# Reshaping a nanobody against a Companilactobacillus bacteriocin immunity protein

A tyrosine near the C-terminus of the bacteriocin immunity protein from Companilactobacillus distinguishes the site considered here, because its ring meets both the framework and CDR3 of the starting nanobody. All structures and binding outcomes below come from computation, not experiment.

Target sequence: MNKLETENNIKKSQELIKALEDLLIKRDDYKTNSGLQDITDVLEQVNKTVAKNKYPERLISKLVSYIYSMGPANKIFFPKDQESLINDLGVIGQKAGNAGLYYASFDTKADFFKGL

Starting nanobody: QVQLVESGGGSVQAGGSLRLSCAASGRTSSIVNMAWFRQAPGKERENVAVIYAYNGRAYYAESVKGRFTISRDNAKNTVYLQMNSLKPEDTAVYYCAALALPSSSRRRRGFISYWGQGTQVTVSS

Computed backbone of the complex, before any changes:
């Protein structure tokens, strides 16, 4: 993947992350669901760090797996507008070359940040 | 806690089709996604396709888009890879993988990956 493709993927990821964050913060259950707050914290940190990450698309793939794991774990349902943004991030994440990082272990948002 | 068994591999002429199956057993409710990977001799293992349990959304490697389809039968806890228009370059050992949550921790130490033993696909010209 060349530098222009990676730069475009970074810019698009940041746009999608910001749009998703804005929708999540506006949810009626945002202040009472710690899982939603954990997701927005991770989104903010990925947004700040993806441009400097050695493997940006792998970071986005990891982000998608994190977000979708948080749904069942925290009784979070993503309406179609939120789900669409997450799925679009998944398109970028699939462009990752080495899937090894795709299965990185973490149990908290702090552990997620260790791979940033 | 999750076991994966692949089947459906074999030999086929270029242009042919094969359907791989991956039966999941054990704590299948903890699965976040399932995927197919492949490894050709002398090459790195590569992701071919992934399907998310939450909504059934699938993603594909560019080299297989339009030819391969990943799908899931929720009732059987089985994931399939339909491989059409096969090329000699698709020759590889195909591995089923699952990314799952651990069984016993509310604030667990990340995901656990499970892997099948692999099934050989050989495409001859």

Numbering is sequential along each chain rather than by an antibody scheme. The tyrosine is the target's Y103, contacted by the binder's F37 and S113. CDR2 spans the target helices bearing S65 and N87, while CDR3 reaches the loop around the target's F106. Each variant is made from, and compared with, the best design so far, called the baseline. Mutations always refer to the binder.

## CDR3 beside the target's F106 loop

The first variant combines R108W and S113T. Initially, R108 only grazes the target's D107, and S113 rests against its Y103. This pair of mutations is predicted to favor binding and becomes the baseline.

W108 lies against the target's D38, V42, Y66 and F106 through K109, whereas T113 just brushes its Y102. The binder's R106 and R107 also gain salt bridges to the target's D107 and D38, respectively. A broad indole plausibly covers this partly nonpolar patch better than a flexible, charged arginine, although its contribution is not separated from that of S113T.

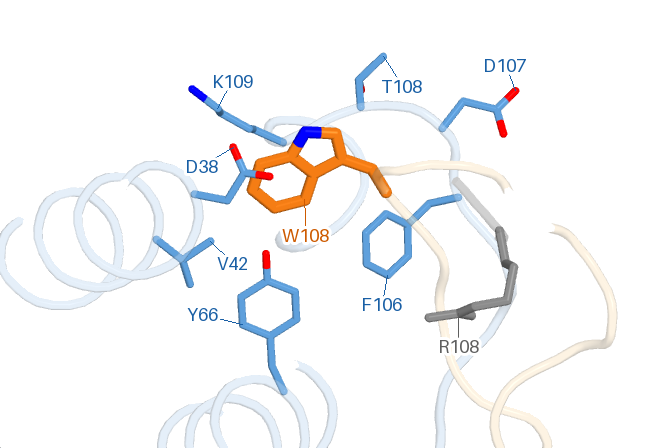
R108W near target V42, Y66 and K109, with the old binder laid onto the new pose, the old side chain gray, the new one orange and target residues blue. In every panel, a dashed line is a polar contact in that particular model; the text counts only contacts that most of the models share.

## The CDR2 edge and the flanks of CDR3

The next variant pairs Y59S with R109L. Y59 hydrogen-bonds to the backbone of the target's N87 and covers G90, V91 and Q94, while R109 skims the target's A73 and F106. Judged against the baseline, the pair confers greatly diminished predicted binding and is discarded. No reliable pose emerges. Serine is probably too short to replace a ring that lies along the helix and reaches its backbone, though R109L may contribute.

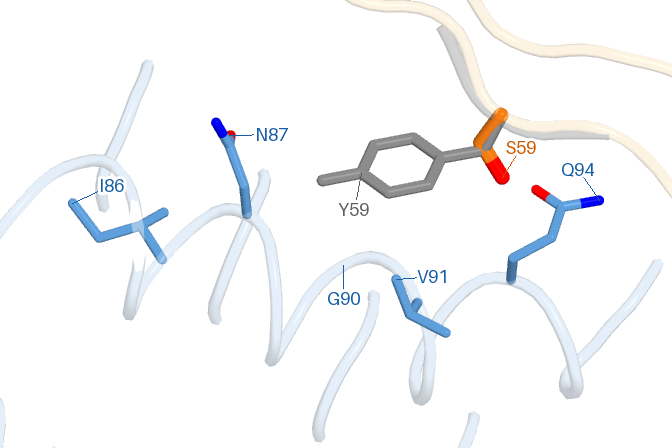
Y59S laid onto the earlier pose, beside target N87, G90, V91 and Q94.

L99V shortens a leucine that leans on the target's Y103, and the accompanying I112S changes a residue with no consistent target partner. Under these mutations, modelled affinity goes down sharply, so the baseline stands. The binder cannot be placed with confidence. Valine may fall short of the tyrosine, or the pair may disturb the shape of CDR3.

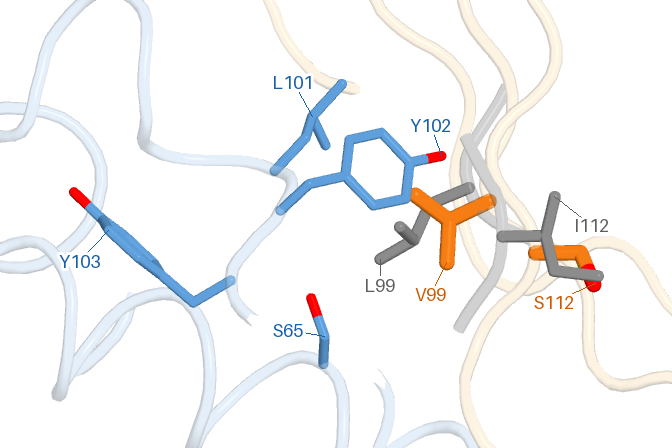
L99V and I112S, with target S65, Y102 and Y103.

## CDR3 against the S65 helix

R57F and F111L alter an arginine resting on the target's N87 and a phenylalanine lying across its S65, Y66 and S69. They leave the nanobody about as good a binder in the prediction, and are not adopted.

F57 still meets N87. L111 gives up Y66 but contacts the target's F106, with a hydrogen bond between their backbones. The binder's V32 and N33 gain contacts with the target's Y68 and Y103, respectively, while Y59 loses its hydrogen bond and R106 its salt bridge. These gains and losses may roughly cancel.

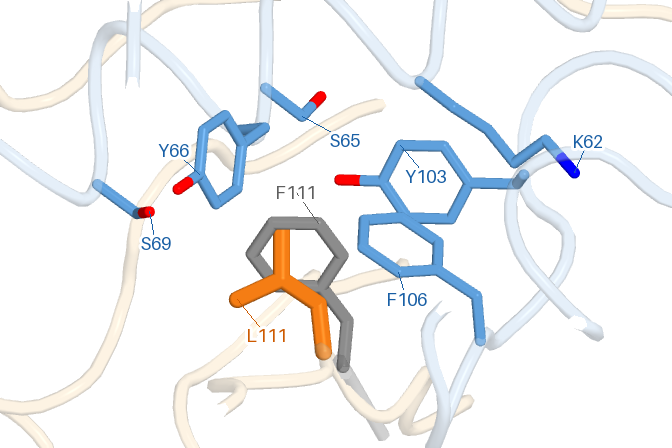
F111L among target S65, Y66, S69 and F106.

Another variant makes F111N, at the same helix contact, together with R107S, which replaces the arginine paired with the target's D38. Predicted affinity after these mutations is much reduced, and the baseline is kept. The pose shifts, and neither new residue holds a steady contact. The R106 salt bridge also disappears, although the binder's L101 and W115 gain contacts. Lost charge pairing and lost nonpolar surface at position 111 are both plausible causes.

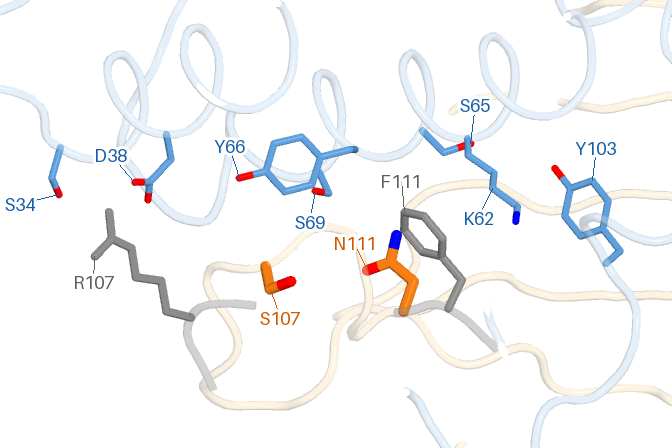
F111N and R107S, with target D38, S65, Y66 and S69.

F111L is then combined with I112S, changing the ring on the target's S65, Y66 and S69 and the adjacent isoleucine, which lacks a stable contact. In this binder, the pair boosts predicted binding, and it joins R108W and S113T in the baseline.

L111 again contacts the target's S65, S69 and F106 and pairs with the F106 backbone, while S112 lightly touches S105. The binder's V32 gains the target's Y68, and A35 and A97 close on Y103, although Y52 no longer packs against S65 and the R106 salt bridge is lost. Smaller side chains may let the binder settle closer around Y103. Since F111L also occurs in a neutral variant and I112S in a much poorer one, the benefit seems to depend on context.

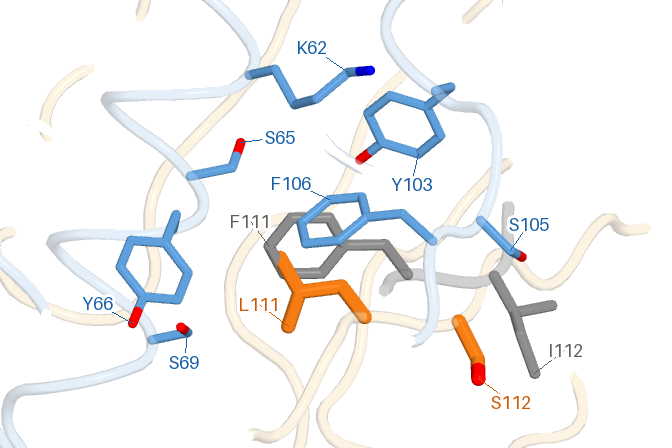
F111L and I112S, with target S65, S69, S105 and F106.

## CDR2 along the N87 helix and F78 loop

V50L enlarges a valine at the fringe of the target's Q94 and Y103, and R57Y replaces the arginine on its N87. Within CDR2, these mutations are predicted to disfavor binding, and neither is retained. L50 now presses on Y103, and Y57 keeps the N87 contact, so the contacts do not explain the decline.

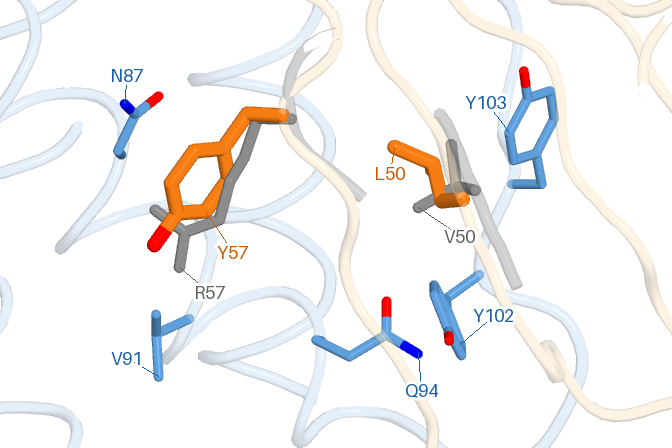
R57Y and V50L, with target N87, Q94 and Y103.

Y59S and R109L recur on the current baseline, where Y59 holds the same stretch of helix and R109 grazes the target's Y66 and A73. Judged against this baseline, they confer far weaker computed binding and are dropped. The pose is again uncertain, suggesting that the revised CDR3 cannot compensate for what this pair removes.

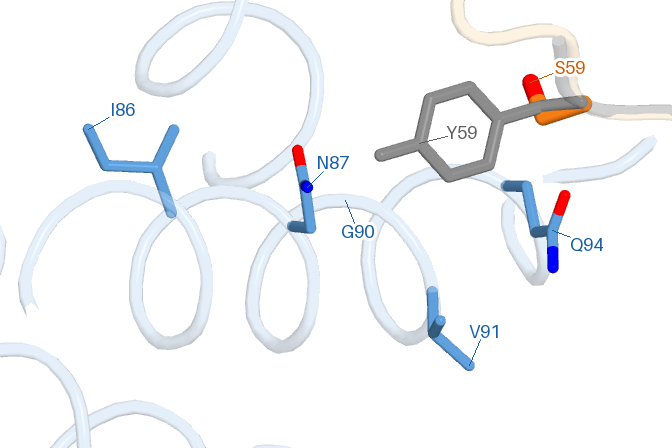
Y59S beside target N87, G90, V91 and Q94.

Y54G comes with S112I, which restores isoleucine in place of the serine beside the target's S105. Y54 lies against the target's Y68 and F78 and hydrogen-bonds to the F78 backbone. Under this pair, expected affinity falls steeply, and the baseline is unchanged. There is no dependable pose to inspect. Glycine removes both ring and hydroxyl and may loosen CDR2, but the reversion could also matter.

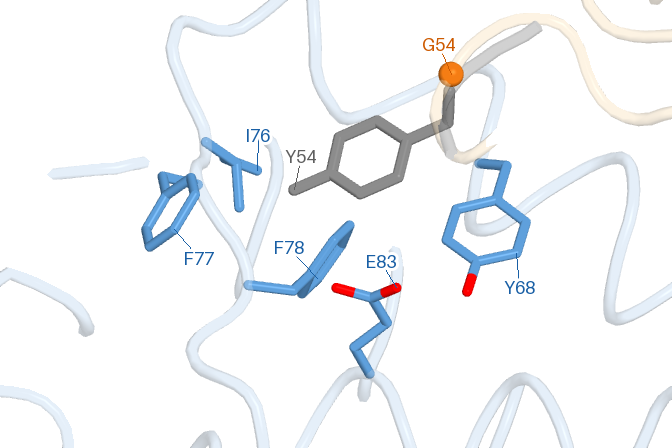
Y54G laid onto the earlier pose, near target Y68, F78 and E83.

## CDR3 from S69 to the V42 patch

L101F and S112Y put aromatic rings at two marginal contacts, where the binder's L101 skims the target's S69 and A73 and its S112 skims S105. They leave the nanobody a much weaker predicted binder and are set aside. With no well-defined pose, the cause is uncertain, but a light contact need not mean there is room for a larger side chain.

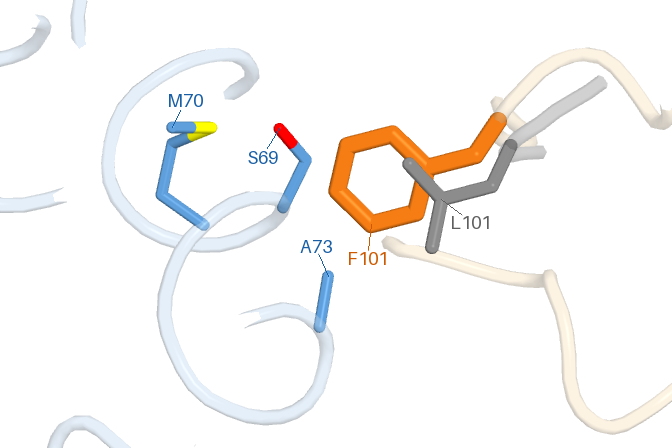
L101F laid onto the earlier pose, facing target S69, M70 and A73.

W108R and L111F restore two starting residues. In the baseline, W108 covers the target's V42, Y66, T108 and K109, and L111 meets its S65, S69 and F106. Modelled affinity after the double reversion is greatly reduced, so W108 and L111 stay.

R108 merely brushes the target's D107. F111 remains well engaged, even adding Y66 and a hydrogen bond to S105, but the binder's V32 loses Y68, N33 loses a hydrogen bond to Y103, and A35 leaves that ring. Uncovering the tryptophan's patch and loosening CDR1 could each account for part of the loss.

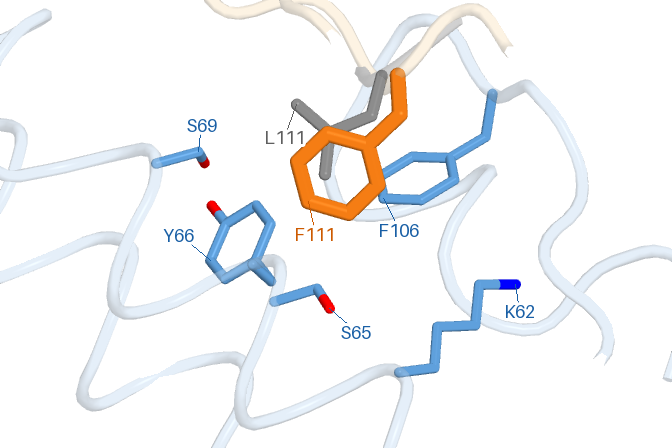
L111F among target S65, Y66, S69 and F106.

## The surroundings of Y68 and Y103

Y54G with W108R removes one ring from the target's Y68 and F78 and another from its V42 and Y66 patch. In this binder, the combination severely reduces predicted binding and is rejected. No convincing pose is found. Each mutation also occurs in another poor variant, which is consistent with both rings acting as anchors without isolating either.

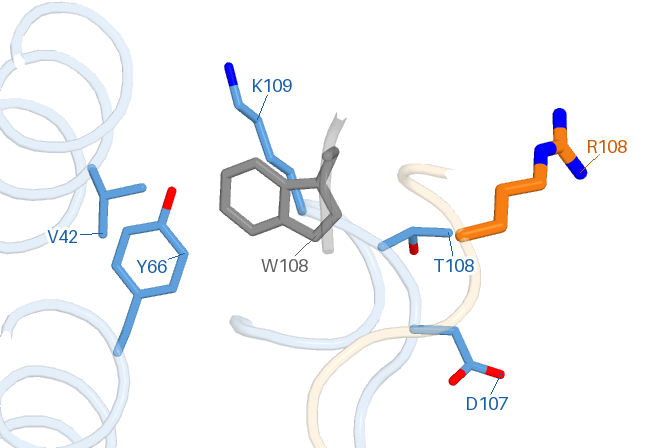
W108R laid onto the earlier pose, with target V42, Y66, T108 and K109.

N55L replaces an asparagine that hydrogen-bonds to the target's Y68, E83 and N87, while L99Y enlarges the leucine on its Y103. These mutations within the binding region strongly disfavor modelled binding and are not kept. The placement of the binder is unresolved. A leucine side chain cannot donate or accept hydrogen bonds as the amide does, and tyrosine at position 99 may crowd Y103.

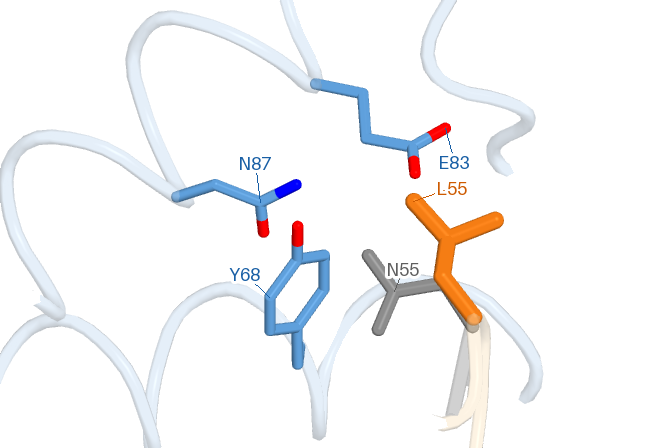
N55L laid onto the earlier pose, among target Y68, E83 and N87.

L101I and G110D affect residues in slight contact with the target, the leucine at S69 and A73 and the glycine at F106 and D107. Judged against the baseline, they confer diminished predicted binding and do not replace it.

The pose shifts, leaving I101 grazing S69 and D110 without a steady partner. The binder's Y52 and R106 gain contacts, but W108 loses the target's T108 and K109, and V32 loses Y68. Aspartate may be repelled by the target's D107, or may restrict a turn that glycine permits.

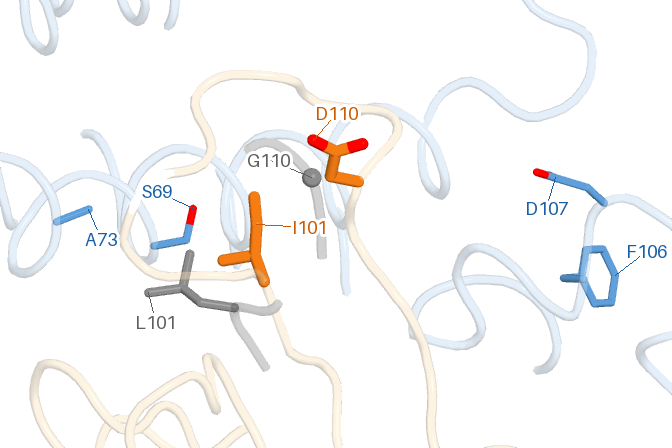
L101I and G110D, with target S69, A73, F106 and D107.

N33P is paired with Y59R. N33 hydrogen-bonds to the target's S65 and Y103, engaging the latter through its backbone too, and Y59 lies along the target helix from N87 to Q94. Under these mutations, computed affinity drops far below that of the baseline, which is retained. No trustworthy pose results. Proline lacks both the side-chain amide and a backbone NH, and arginine may substitute poorly for a flat ring against the helix.

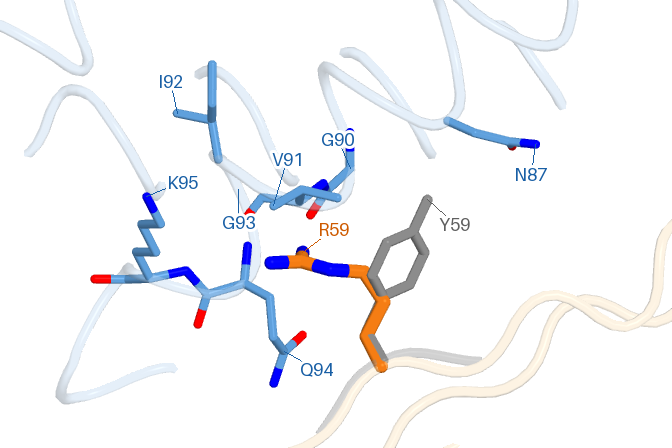
Y59R laid onto the earlier pose, along target N87, G90, V91 and Q94.

Y54V and G110Y change the tyrosine on the target's Y68 and F78 and the glycine bordering its F106 and D107. They leave the nanobody a far weaker binder by prediction and are not carried forward. The pose is indeterminate. Valine, like glycine, lacks the reach and hydroxyl of Y54, while tyrosine, like aspartate, may strain the loop at position 110.

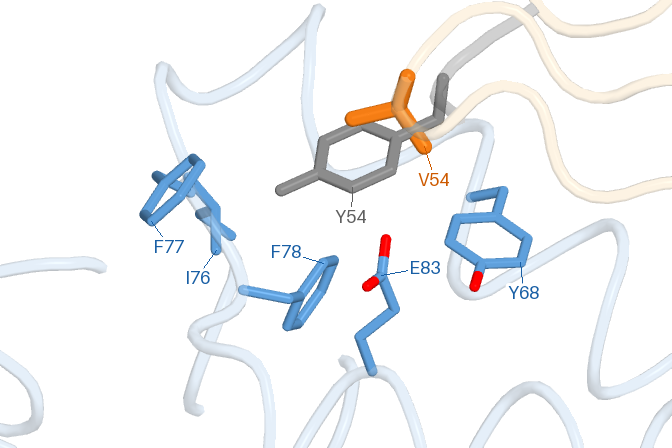
Y54V near target Y68, F78 and E83.

## The assembled interface

The best design carries R108W, F111L, I112S and S113T. It is predicted to bind far better than the starting nanobody, with moderate confidence in the modelled interface.

Final nanobody: QVQLVESGGGSVQAGGSLRLSCAASGRTSSIVNMAWFRQAPGKERENVAVIYAYNGRAYYAESVKGRFTISRDNAKNTVYLQMNSLKPEDTAVYYCAALALPSSSRRWRGLSTYWGQGTQVTVSS

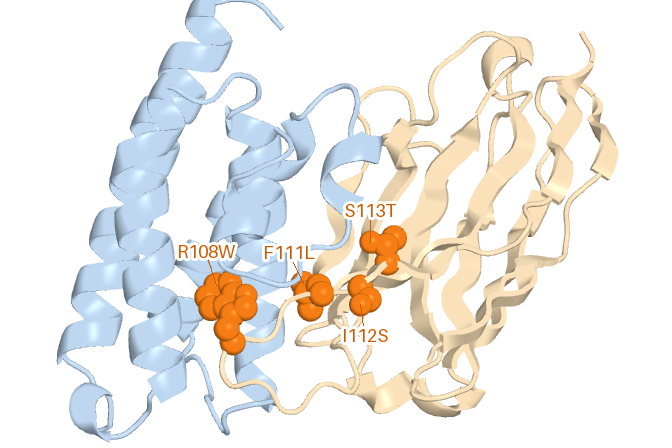
The final complex, with the target pale blue, the binder pale orange and side chains that differ from the start as orange spheres.

Because mutations are made in pairs, preferences at single positions remain inferences. In CDR3, the predictions favor a large aromatic at 108, over the target's V42 and Y66, and leucine at 111 followed by serine at 112, beside its F106 loop. In CDR2, they favor tyrosines at 54 and 59, which combine packing with hydrogen bonds to the target backbone, and a small polar amide at 55. The target's Y103 is enclosed by the binder's N33, A35, F37, A97, L99, T113 and W115, a largely nonpolar surround with a hydrogen-bonding partner at 33.

The predictions disfavor variants that strip away the rings at 54, 59 or 108, resize L99, introduce proline at 33, or make 111 polar while removing the charge at 107. They also disfavor those that place aromatics at the lightly contacting positions 101, 110 and 112, or an acid at 110, where glycine remains the preferred residue.